# A Helical Minibinder for a HicB-like Antitoxin Domain Protein

The target is a *Chlamydomonas* protein containing a HicB-like antitoxin domain; its sequence may represent only one domain. Its binding site brings together strand, loop and helix residues. The binder is an 82-residue minibinder. Every structure and outcome here is computed, and none is measured.

Target sequence: MKVSFVGVHFVFGPEWNEIWVPDVGGACVMASSIDEAMADITSQLEACLEDYTDTGRDIPPASDEAKAMVKAADMLKDFQVEMPGAYPQPTAQHVVVVTCELMDGRDSANVPSSYVPSGPDKGKHQPIYAK

Starting binder: SEEEELEEAREVLEELEEEVEELEEEMEERSPFYRLLPAMRNFLGSIRDKSPEVINSIADPIRDILEALREIVEERKRRRRQ

Co-folded model of the target and the binder:
Amino acid sequence: MKVSFVGVHFVFGPEWNEIWVPDVGGACVMASSIDEAMADITSQLEACLEDYTDTGRDIPPASDEAKAMVKAADMLKDFQVEMPGAYPQPTAQHVVVVTCELMDGRDSANVPSSYVPSGPDKGKHQPIYAK
Amino acid sequence: SEEEELEEAREVLEELEEEVEELEEEMEERSPFYRLLPAMRNFLGSIRDKSPEVINSIADPIRDILEALREIVEERKRRRRQ
């Protein structure tokens, strides 16, 4: 099924673009251009949402554009307070729509007698190699 | 020379990428900063073919962010010991 979230594109410098999806904690990217950022954020959002479905959590509700813009601005302000001087003021701030395809719960709902969330793939704690 | 400046800039990127990797190992997954680190690592890797001026213009502020993130991690370690 298709899901969409509002992202916020920050420009911090000539080749420093970030897109944050405030409704999905951790969906963020940095890139040299908006085109690269848009491609990257689609993949990152999909990966973040797969963590929700893999753990049986409901995906977060999507905010509208006005709410997402406020959330992202508040998040940036919080980062600037926590990291004084680290993030400059953005020279631009825009909404974007990020759409990705998720597996239907039916498609991943076969009972995994061999799939135990705390077992072989518990949080993918072996991300580097099989052994 | 231009070649020397590029090599120096790439060495800075490599040092920053290493610090990002160290912070990724030490940052808690529930931290609001956790996902920033992989994004930063990917970004630093993506600019290695840019000019030395572009690389350095990005590396300097990234270093400041990494210093701040390191302080956050070290403060968390102190709190857990109490």

The target's strands contribute Trp16 and Cys28 through Ala31, and its helical portion contributes Phe79 and Glu82. Loop residues, including Glu15, Gly26, Met83, Ala86 and Tyr87, complete the site, which the binder faces with its second and third helices. Each candidate is made from, and compared with, the working design: the best so far.

## 1. F33T + F43V

Relative to the working design, F33T + F43V is predicted to bind far worse. Binder Phe33 originally rests against target Phe79, Glu82 and Met83, and binder Phe43 against target Trp16, Met30 and Ala31. With both rings gone, no reliable complex emerges. Lost nonpolar surface is a plausible cause, though neither replacement can be singled out.

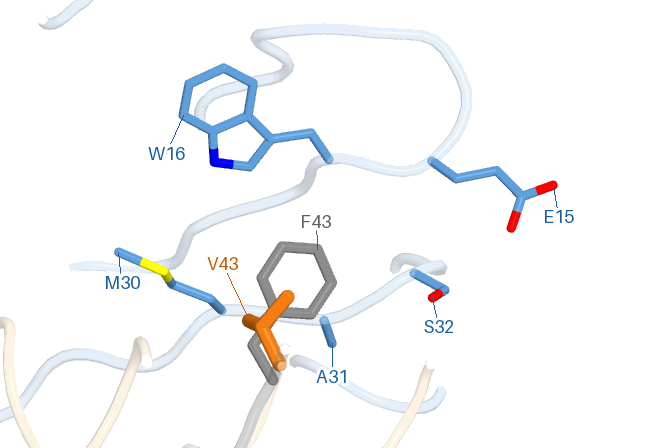
F43V, laid onto the earlier pose, near target Trp16, Met30 and Ala31, with the old side chain gray, the new one orange and target residues blue. Each close-up shows one of several predicted models, with close polar atoms joined by dashes; the text goes by what most predictions agree on, which may be fewer bonds.

## 2. D64H + L69N

The modelled interaction of the D64H + L69N variant loses strength. Binder His64 meets target Ala86 more fully than aspartate does, but Asn69 only grazes target Met83, which leucine covers. Binder contacts with target Glu15, Met30 and Glu82 also lapse. A polar amide may suit methionine poorly, but the two effects are not separated.

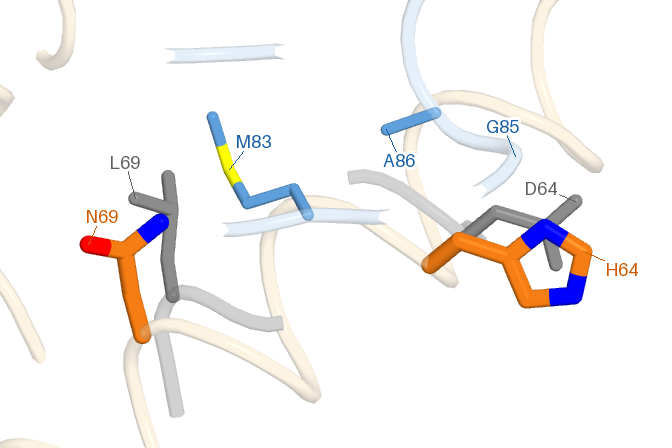
D64H + L69N near target Met83 and Ala86.

## 3. I58Y

With I58Y, predicted binding moves sharply downward. Binder Ile58 lies against target Glu15, whereas the tyrosine variant has no dependable placement on the target. The ring may be too bulky for this space.

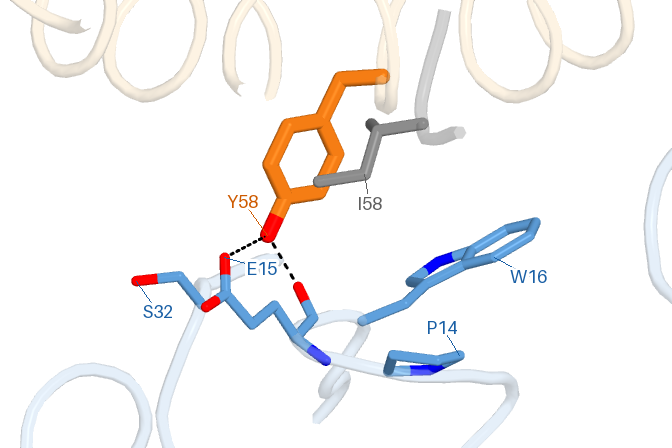
I58Y near target Pro14, Glu15 and Trp16.

## 4. I58A

In computed binding, I58A is a large step backward. Alanine keeps no steady hold on the target. Binder Val54 also leaves target Glu15, and binder Phe43 leaves target Trp16, while other contacts rearrange. With larger and smaller residues both faring badly, position 58 appears to need a close fit.

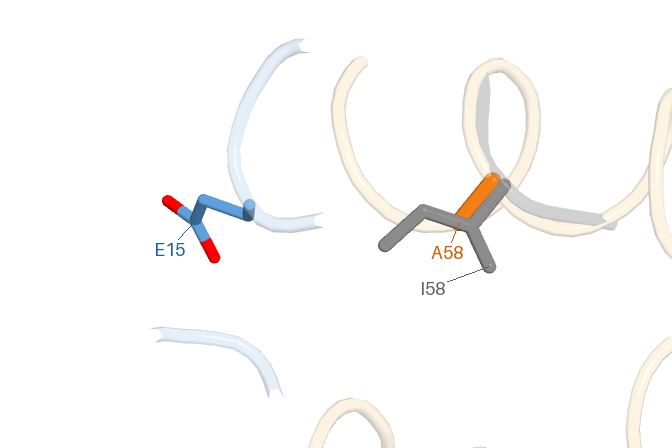
I58A beside target Glu15.

## 5. I62P + I72S

The predicted effect of I62P + I72S on binding is detrimental. Binder position 62 skims target Met30 before and after. Ser72 retains isoleucine's contact with target Glu82 and adds a hydrogen bond, while binder Arg76 forms a salt bridge to the same glutamate. However, the binder shifts, losing contacts with target Glu15, Trp16 and Met30. Proline may distort the third helix, although its effect is not isolated.

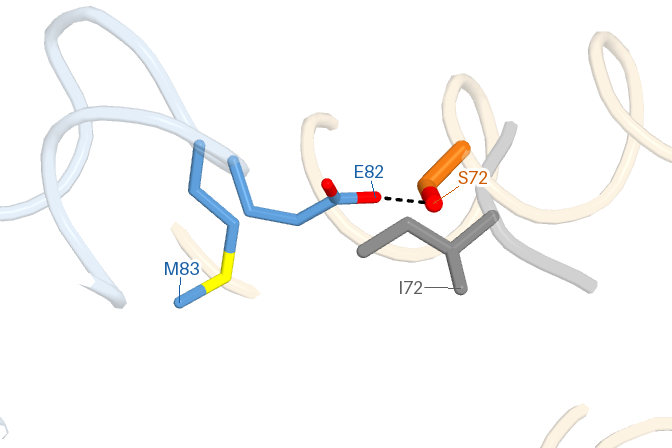
I72S near target Glu82 and Met83.

## 6. I65L

Against the working design, I65L is expected to bind much more weakly. Binder Ile65 touches target Trp16, Met83, Ala86 and Tyr87. Leucine keeps all but Trp16, and binder Ile58 loses target Glu15. The two isomers differ in branching, so shape seems to matter beyond hydrophobicity.

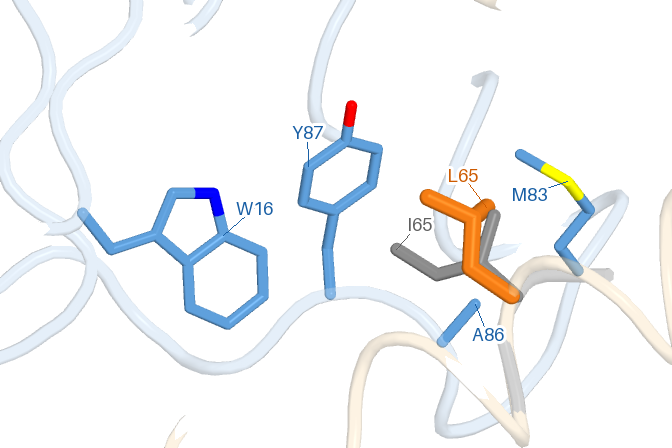
I65L among target Trp16, Met83, Ala86 and Tyr87.

## 7. I65Y

The I65Y variant loses much of the working design's predicted binding strength. Isoleucine's contacts around target Trp16 and Tyr87 give way to an unresolved binding arrangement. A rigid ring presumably cannot reproduce the compact, branched fit.

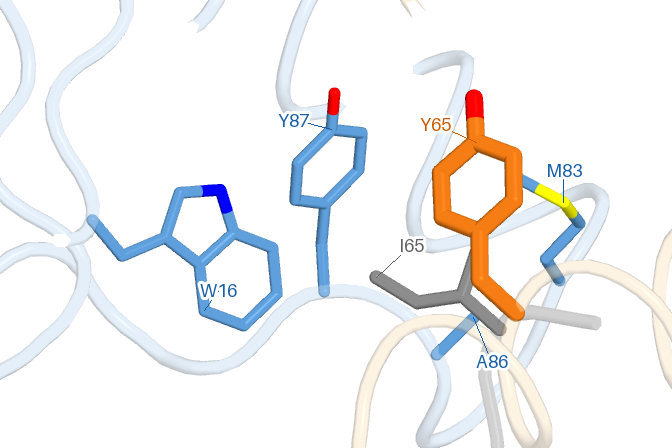
I65Y with target Trp16, Met83, Ala86 and Tyr87.

## 8. F43I

After F43I, modelled binding falls steeply. No credible complex forms once binder Phe43 is removed from target Trp16, Met30 and Ala31. Isoleucine is also hydrophobic, so this result, consistent with the earlier valine candidate, suggests a need for the ring's reach and flat face.

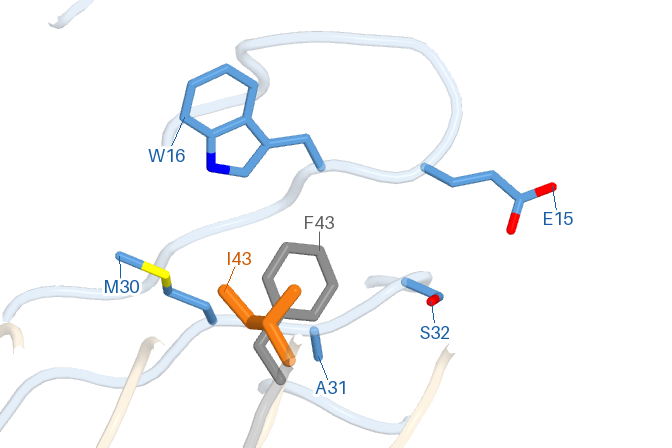
F43I, laid onto the earlier pose, near target Trp16, Met30 and Ala31.

## 9. F33L

F33L is a predicted improvement in binding. Leucine retains target Phe79 and Glu82 but gives up Met83. Binder Leu36 moves from target Met30 to Phe79, and binder Ile62 gains target Trp16. This repacking may supply the benefit. F33L enters the working design.

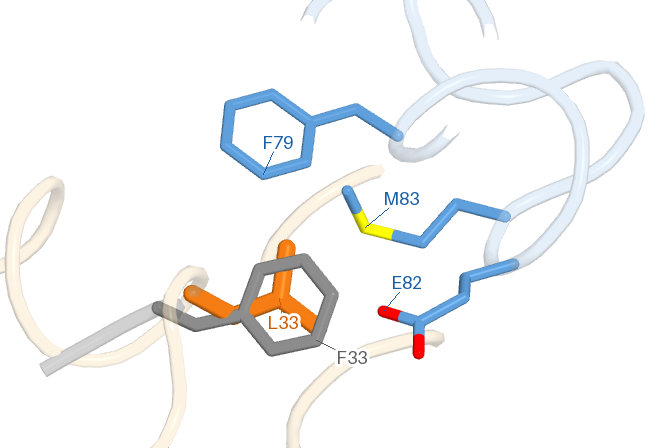
F33L beside target Phe79, Glu82 and Met83.

## 10. L33Y

The computed effect of L33Y on binding is roughly neutral. Tyrosine keeps leucine's contacts and reaches target Met83, much as the original phenylalanine does. The contacts thus do not explain why tyrosine matches leucine while phenylalanine trails it. Binder Leu33 stays.

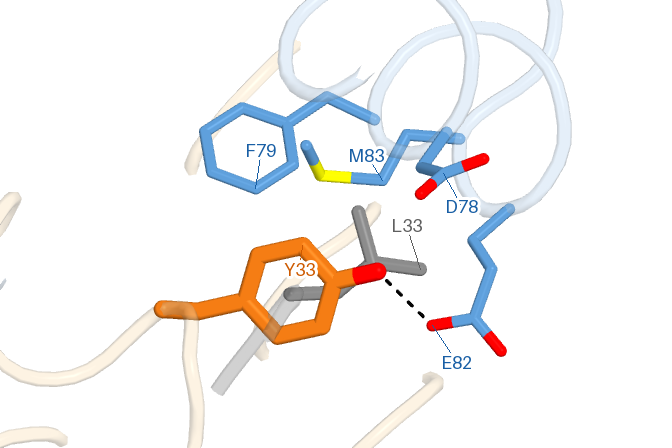
L33Y near target Phe79, Glu82 and Met83.

## 11. R35P

Compared with the working design, R35P is predicted to bind better. Binder Arg35 lies along target Gly25 and Gly26. Proline touches only Gly26, and binder Ala39 gains target Met30. Proline is often well suited to the first turn of a helix, and may steady the second helix here. R35P is carried forward.

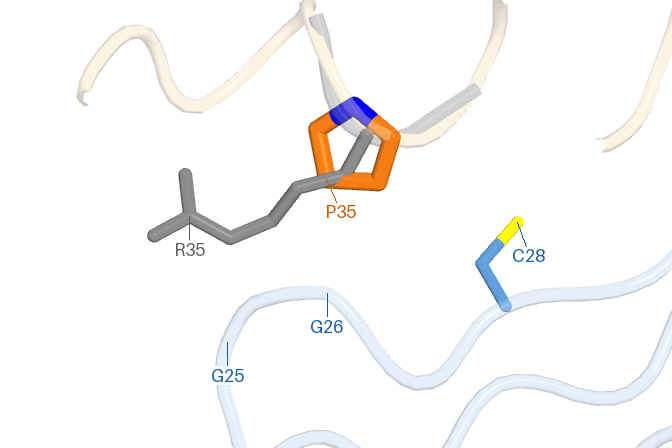
R35P near target Gly25, Gly26 and Cys28.

## 12. I65Y

On the updated working design, I65Y weakens the modelled interaction greatly. Binder Ile65 here contacts target Tyr87 and Pro88. Tyrosine exchanges Pro88 for Met83, and binder Asp64 loses target Ala86. A complex forms this time, but the ring still appears to fit poorly.

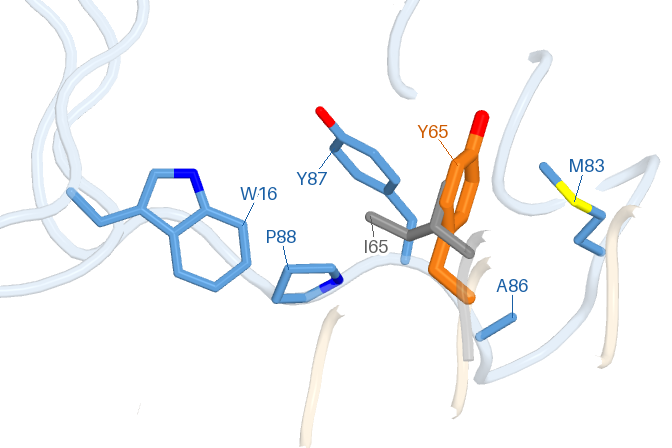
I65Y near target Met83, Ala86, Tyr87 and Pro88.

## 13. P32W

With P32W, predicted binding moves neither up nor down appreciably. Binder Pro32, in a loop, just brushes target Phe79, whereas tryptophan spreads across Asp78, Phe79 and Glu82. Burying acidic groups or loosening the loop may offset the extra contact. Pro32 stays.

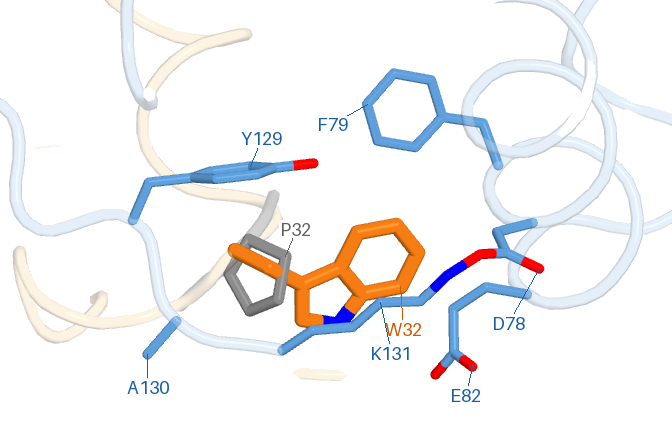
P32W near target Asp78, Phe79 and Glu82, with the old binder laid onto the new pose.

## 14. L36F + A39W

In modelled binding, L36F + A39W is neither a clear gain nor a clear loss. Binder Phe36 keeps target Phe79 and trades Tyr87 for Trp20 and Cys28. Binder Trp39 keeps target Cys28 and Val29, hydrogen-bonds to the Cys28 backbone and reaches Asp40, Gln44 and Gly119, but loses Met30. The binder shifts, apparently exchanging one fit for a comparable one. Neither replacement is kept.

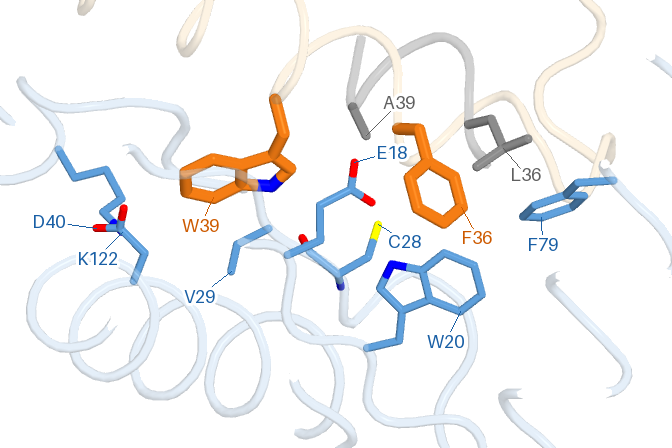
L36F + A39W near target Trp20, Cys28, Val29, Asp40 and Phe79.

## 15. P61G + D64N

The predicted effect of P61G + D64N on binding is favorable. Binder Gly61 only grazes target Trp16, which proline contacts fully, while Asn64 preserves aspartate's contact with target Ala86. Binder Leu33, Phe43 and Ile65 gain target Met83, Ser32 and Ala86, respectively, although binder Ile62 loses Trp16. Removing a helical proline or a negative charge could help the binder settle; their contributions are not separated. Both are kept.

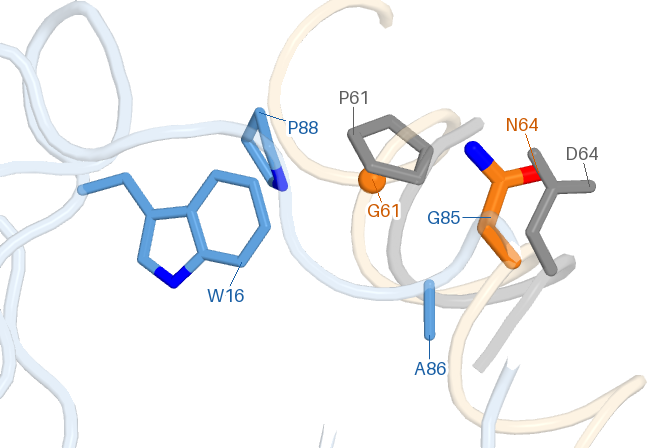
P61G + D64N near target Trp16 and Ala86.

## 16. E29R

Relative to the working design, E29R is expected to bind about the same. Binder Glu29, in a loop, has no lasting target contact, and arginine merely brushes target Ala130, although the pose shifts. The reversed charge seems to find no useful partner. Glu29 stays.

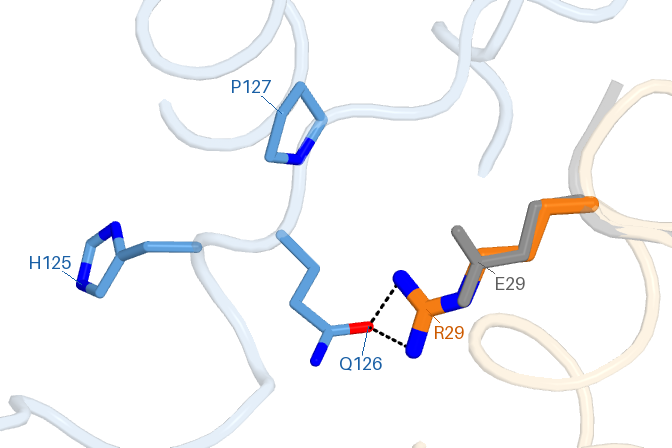
E29R near target His125, Gln126 and Pro127.

## What the predictions favor

The best design carries F33L + R35P + P61G + D64N. It is predicted to bind far better than the starting binder, and its interface is modelled with confidence.

Final binder: SEEEELEEAREVLEELEEEVEELEEEMEERSPLYPLLPAMRNFLGSIRDKSPEVINSIADGIRNILEALREIVEERKRRRRQ

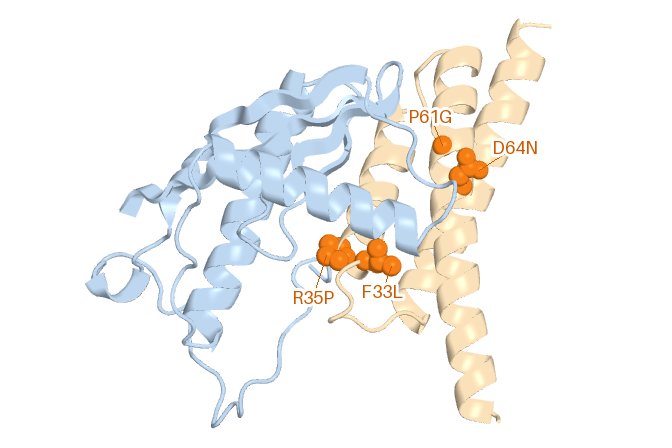
The final complex, with the target pale blue, the binder pale orange and side chains that differ from the start as orange spheres.

The predictions favor a closely fitted, largely nonpolar interface. It rests on the binder's aromatic Phe43 against target Trp16, Met30 and Ala31, its branched Ile65 against target Trp16, Ala86 and Tyr87, and its medium-sized Ile58 against target Glu15. Binder Lys50 retains a salt bridge to that glutamate, and binder Leu69 covers target Met83, though neither is tested alone.

Around these anchors, the favored binder residues are leucine or tyrosine at 33, facing target Phe79, proline at 35, beside target Gly26, and the pair Gly61 and Asn64. Larger rings at 32, or at 36 and 39 together, bring no predicted gain. The changes to avoid are small or branched substitutes for Phe43, alanine or tyrosine at 58, leucine or tyrosine at 65, and combinations that add polar bonds at the edge while loosening contact with target Glu15 and Trp16.